An arginine sits between two tryptophans on a helical face of the target, the Caenorhabditis briggsae protein CBG26759. The binder is a nanobody, numbered sequentially along its chain. Every structure and binding outcome here is computed, and none comes from experiment.

Target: MRPWFLLLLFIVAFSIANAQNEEYRKMTMWIIERQLFWLKVAIKENNYPQIVRLFNFKGAENVTGVIEEYKNVEFHVKTLEFRSTIRKNLIEGYLNTVNLLTKERRQYAVFLQRSAKSTTDWQIWMRLMSGPLDRTTPSPKI

Starting nanobody: QVQLQESGGGLVQPGGSLRLSCAASGTTRTLLDMGWYRQAPGKERELVASILGESKIYYAESVEGRFTISRDNVKNTLYLQMNSLKPEDTAMYYCRDDFSNSWGQGTQVTVSS

Each mutant is built on the current lead, the best design so far, and compared with it. Residues belong to the nanobody unless marked as the target's.

In CDR3, D98 makes a backbone hydrogen bond with that arginine, target R34. Does D98Y improve binding, or is it a liability?

Result: It is predicted to be a severe liability. No reliable complex emerges, perhaps because the ring needs too much room.

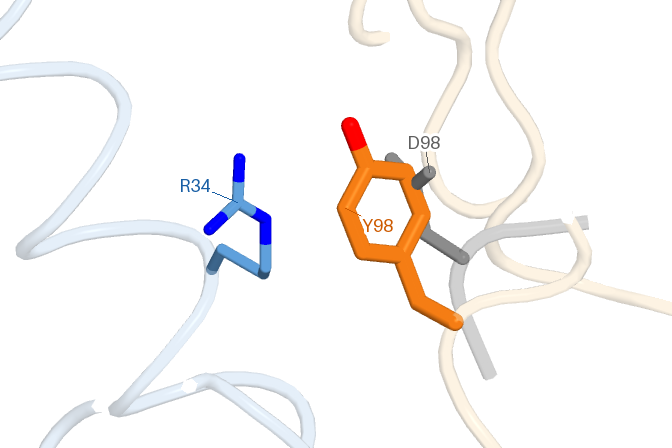
D98Y near target R34, with the old side chain gray, the new one orange and target residues blue. In every panel, a dashed line is a polar contact in that particular model; some don't hold up in repeat predictions, and the text doesn't count them.

L52 in CDR2 rests on target W30, R34 and F37, D98 bonds to target R34, and F99 in CDR3 lies against target W38. Is L52Y+D98T+F99R a stronger binder than the current lead?

Result: Yes, it is modelled as stronger and becomes the lead. Y52 adds contact with target E33, T98 hydrogen-bonds to target R34, and R99 still touches target W38 while forming a salt bridge with target E45. Broader packing and the new charge pair may both help, but no swap can take sole credit.

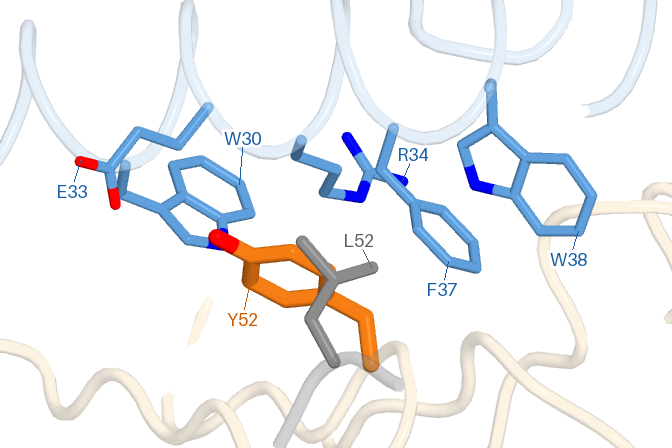
L52Y with target W30, E33, R34, F37 and W38.

D33 in CDR1 forms a salt bridge with target R34 and a hydrogen bond with target W38. G53 in CDR2 grazes target F37, and T98 bonds to target R34. Is D33M+G53Y+T98K cause for worry?

Result: Yes, predicted binding worsens sharply, with no dependable pose. Trading an acid for a base around the target's arginine is a plausible cause, though the swaps cannot be separated.

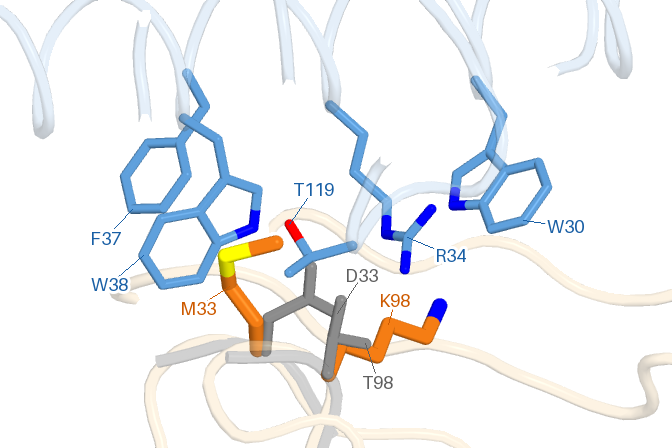
D33M and T98K laid onto the earlier pose, with target W30, R34, F37, W38 and T119.

D33 pairs with target R34, Y52 spans target W30, E33, R34 and F37, and Y58 in CDR2 covers target K26, M27 and W30. Should we expect D33K+Y52R+Y58F to leave binding intact, or change it?

Result: Expect a change, much for the worse. The model finds no convincing complex. Two new positive charges may repel target R34, but individual blame is uncertain.

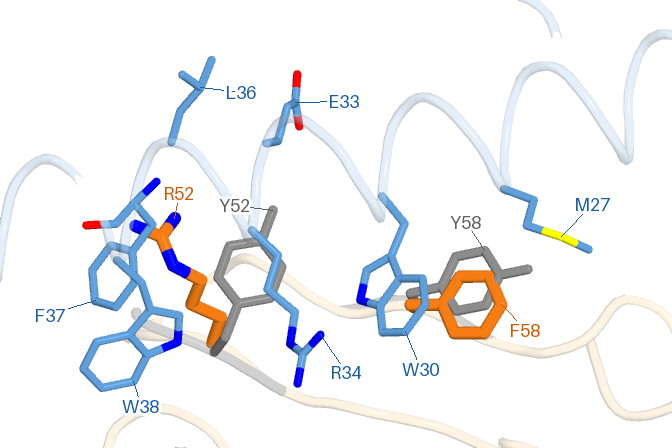
Y52R and Y58F laid onto the earlier pose, with target M27, W30, E33, R34, F37 and W38.

Y58 lies across target K26, M27 and W30. If Y58P were built, would it beat the current lead?

Result: Probably not; it is predicted to fall short. Proline only brushes target M27 and W30, the pose shifts, and L47 and S50 lose contact with target W30. The lost ring and a constrained backbone could both contribute.

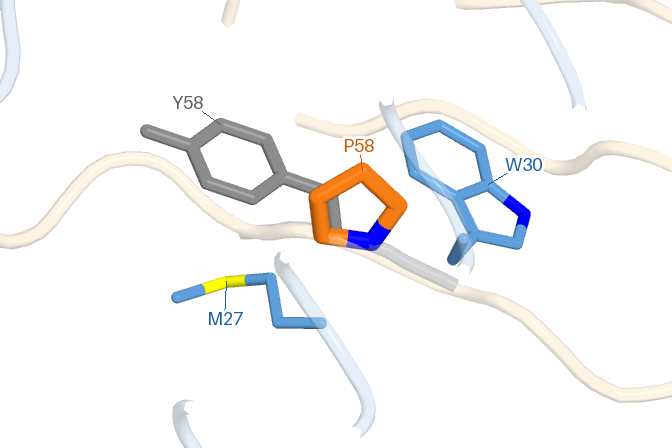
Y58P with target M27 and W30, the old binder laid onto the new pose.

D33 touches and bonds with both target R34 and W38. Does D33E help binding or hinder it?

Result: It is predicted to help, and this mutant becomes the lead. Glutamate keeps both bonds. L32 now reaches target V41, and T98 exchanges its bond to target R34 for packing against target W38 and T119. The longer acid may let the loops settle more comfortably.

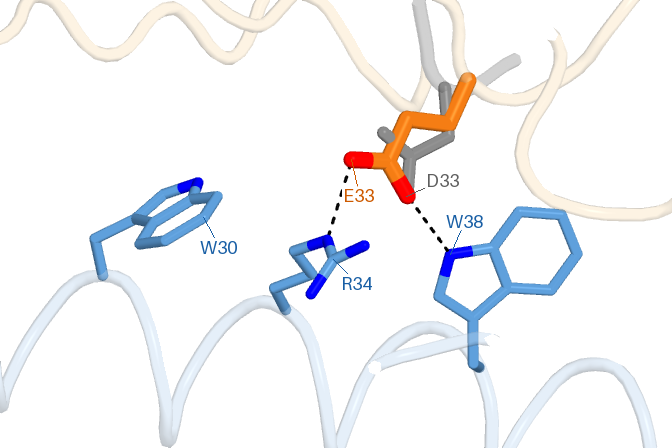
D33E with target W30, R34 and W38.

R96 in CDR3 hydrogen-bonds to the backbone of target T119 but sits near the like charge of target R34. Does R96L bind more strongly than the current lead?

Result: No, the two are about equivalent in the model, and the lead stays. Leucine makes no lasting target contact. Losing a bond and relieving repulsion may cancel out.

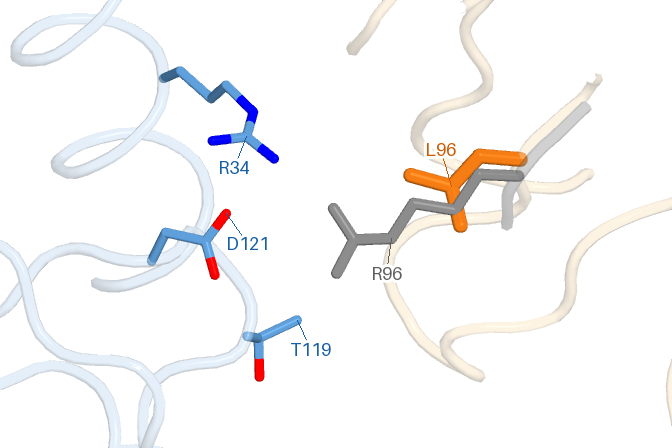
R96L with target R34, T119 and D121.

Y52 rests against target W30, R34 and F37. Should Y52N worry us?

Result: Yes, binding is predicted to weaken greatly. Asparagine has no stable hold on the target, and a regained salt bridge from K56 to target E33 does not compensate. This patch seems to need a larger, less polar side chain.

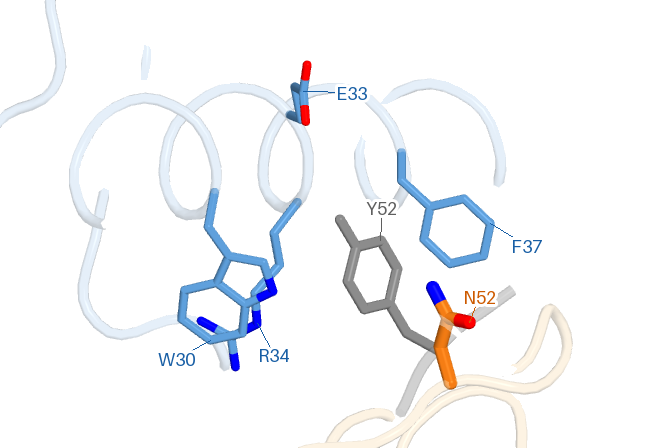
Y52N with target W30, E33, R34 and F37.

G53 only skims target F37. Would G53H preserve binding or alter it?

Result: It alters predicted binding for the worse. Histidine does pack against target F37, so the contacts do not explain the decline. The loop may depend on glycine's flexibility.

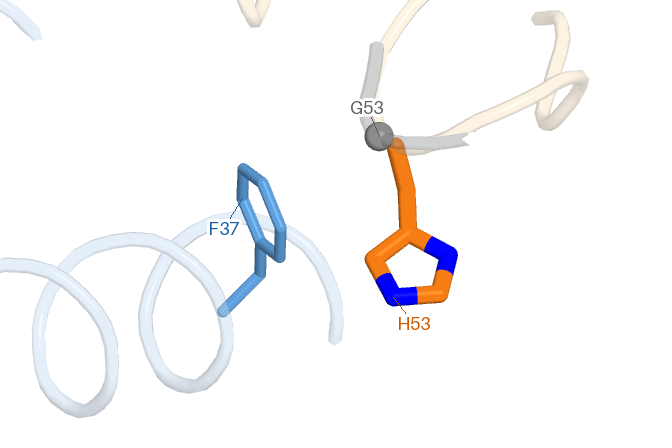
G53H beside target F37.

L32 in CDR1 nestles against target F37, W38 and V41. Would an L32V mutant outdo the current lead?

Result: Probably not; they are computed to be about even, so L32 stays. Valine keeps all three contacts, suggesting that either hydrophobic side chain suits this patch.

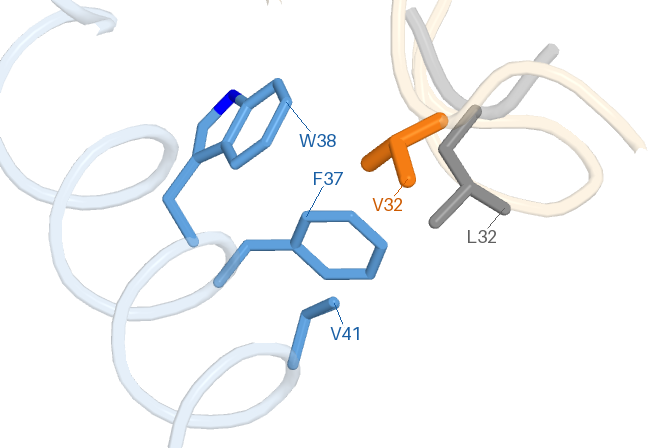
L32V with target F37, W38 and V41.

E33 bonds with target R34 and W38, T98 touches target W38 and T119, and R99 contacts target W38 and E45. Is E33Y+T98F+R99V an asset or a liability?

Result: It is a major predicted liability, with no trustworthy pose. The swaps remove two salt-bridging side chains and add two rings, and any of these changes could be responsible.

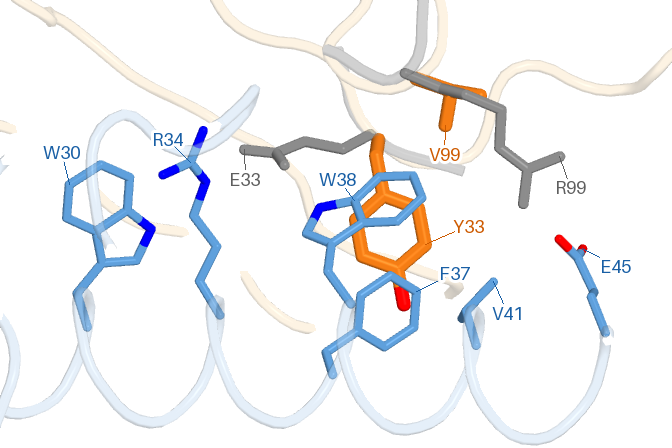
E33Y and R99V laid onto the earlier pose, with target W30, R34, F37, W38, V41 and E45.

T98 sits against target W38 and T119. Is T98Y a stronger binder than the current lead?

Result: No, it is modelled as far weaker. Tyrosine leans on target R34 instead, and R96 loses its bond to target T119. Together with D98Y, this suggests that the position cannot accommodate a large ring.

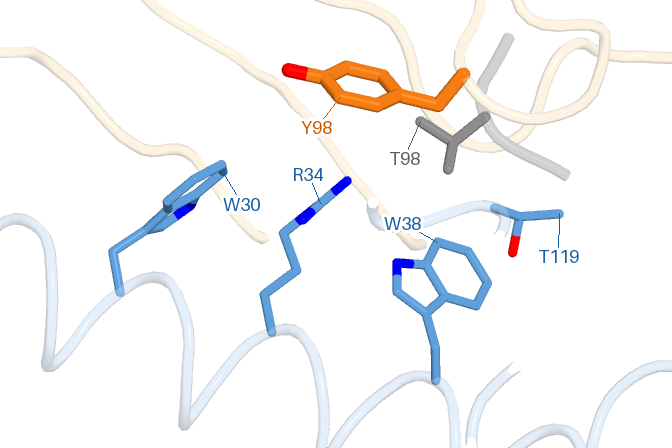
T98Y with target W30, R34, W38 and T119.

Y52 covers target W30, R34 and F37. Is there reason for concern about Y52T?

Result: Yes, predicted binding drops steeply. Threonine makes no consistent target contact, and S50 comes away from target W30. As with asparagine, a short polar side chain apparently cannot fill the space that leucine or tyrosine occupies.

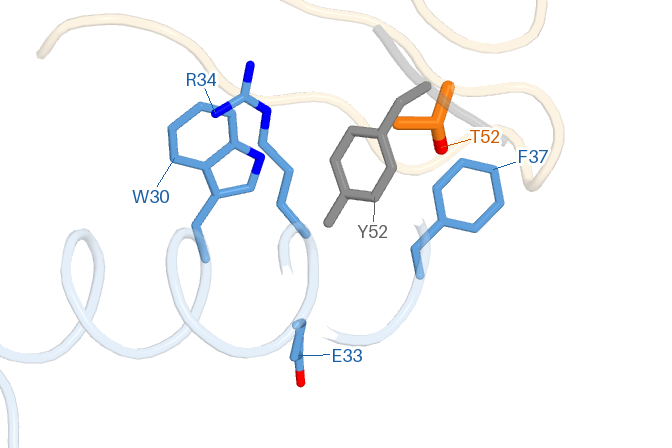
Y52T with target W30, E33, R34 and F37.

G53 grazes target F37, R96 bonds to target T119, and T98 touches target W38 and T119. Should we expect G53S+R96K+T98S to leave binding intact?

Result: No, expect a large change for the worse. S53 meets target F37, K96 makes no lasting contact, and S98 only brushes target R34 and W38. Since R96L is tolerated, the lost glycine or threonine looks more suspect, though neither swap is isolated.

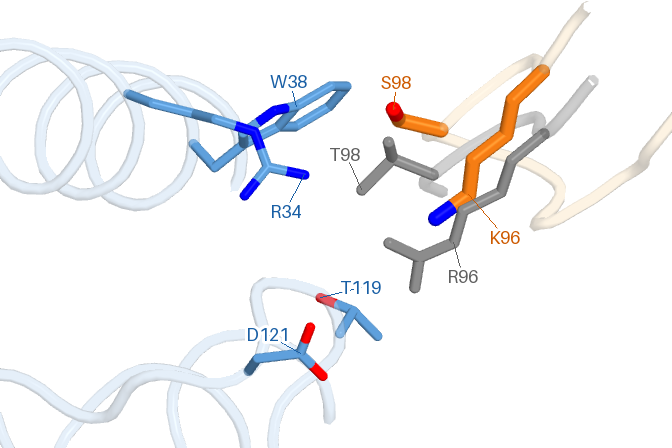
T98S and R96K with target R34, W38, T119 and D121.

S55 in CDR2 has no regular contact with the target. If S55D were built, would it beat the current lead?

Result: Probably not; they are predicted to be level, and S55 stays. Aspartate also remains clear of the target, so its charge presumably finds no partner.

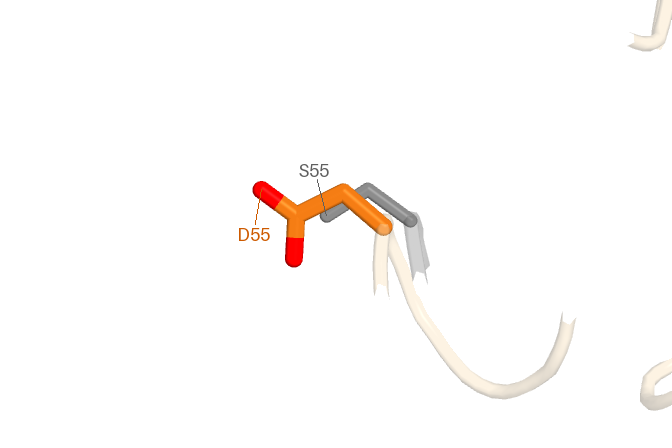
S55D, with no target residue close enough to draw.

Y58 packs against target M27 and W30. Does Y58N improve binding or impair it?

Result: It impairs predicted binding. Asparagine touches only target W30, which L47 and S50 no longer pack against. As with proline, removing the ring seems to loosen the surrounding cluster.

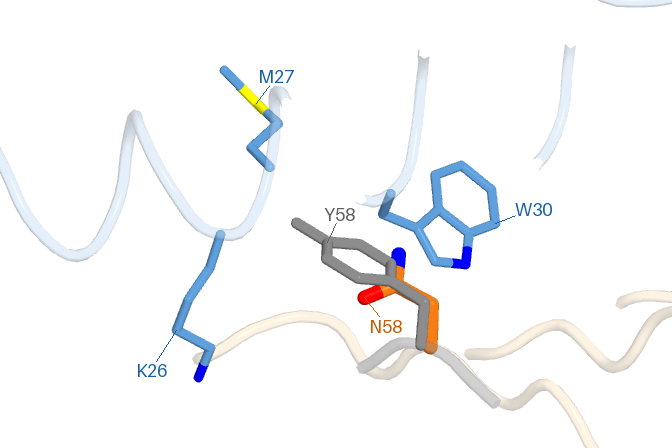
Y58N with target K26, M27 and W30.

R96 bonds to the backbone of target T119, close to target R34. Is R96S stronger than the current lead?

Result: No, computed binding is about equal, and R96 stays. Serine, like leucine, makes no steady contact, so the arginine appears to bring little net benefit.

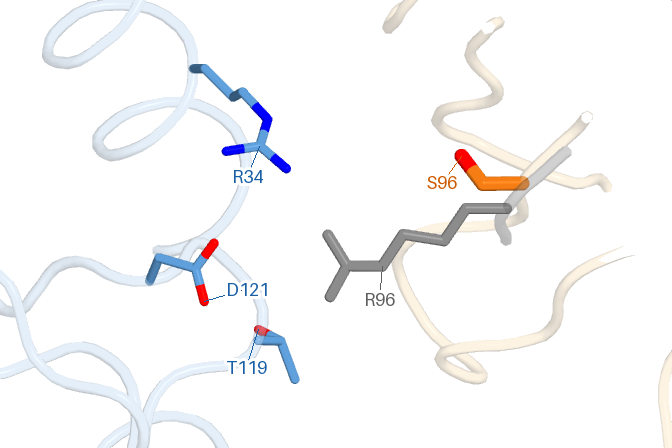
R96S with target R34, T119 and D121.

S50 in CDR2 rests against target W30. Should S50D make us uneasy?

Result: No, it is predicted to enhance binding, and it becomes the lead. Aspartate keeps that contact, hydrogen-bonds to target W30 and forms a salt bridge with target R34. A second acid at the arginine probably outweighs the packing lost between Y52 and target W30, and between T98 and target W38.

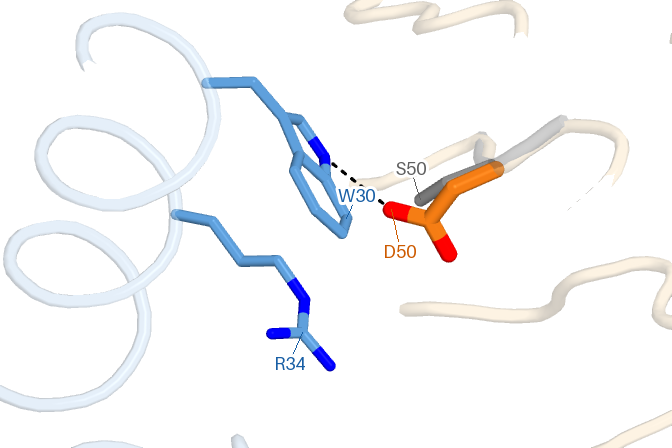
S50D with target W30 and R34.

The best design overall carries D33E+S50D+L52Y+D98T+F99R. It is predicted to bind far better than the starting nanobody, with a confidently modelled interface.

Final nanobody: QVQLQESGGGLVQPGGSLRLSCAASGTTRTLLEMGWYRQAPGKERELVADIYGESKIYYAESVEGRFTISRDNVKNTLYLQMNSLKPEDTAMYYCRDTRSNSWGQGTQVTVSS

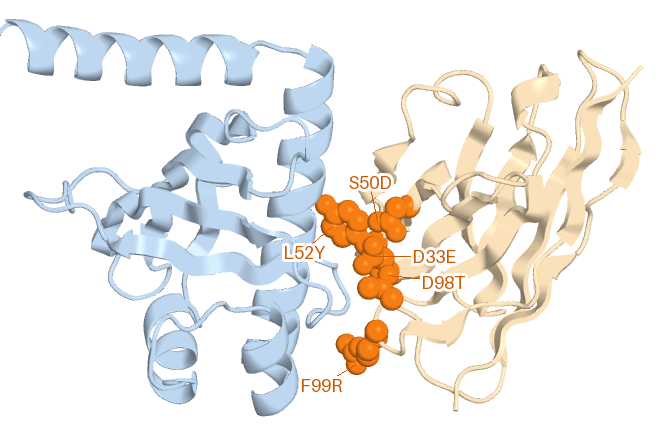
The final complex, with the target pale blue, the binder pale orange and side chains changed from the start as orange spheres.

The predictions favor a binder that meets target R34 with two acids, E33 and D50, which also hydrogen-bond to target W38 and W30, respectively. Around them, they favor broad packing: tyrosine at 52 against target R34 and F37, tyrosine at 58 over target K26, M27 and W30, and leucine or valine at 32 against target F37, W38 and V41. At the edges, R99 pairs with target E45 and framework E64 with target K26, though neither is tested alone.

The predictions also favor keeping glycine at 53 and compact threonine at 98, while 55 and 96 tolerate the single swaps tried. They argue against short polar side chains at 52, losing the ring at 58 and placing a large ring at 98. Removing the acid at 33 looks risky too, although that evidence comes only from combined swaps.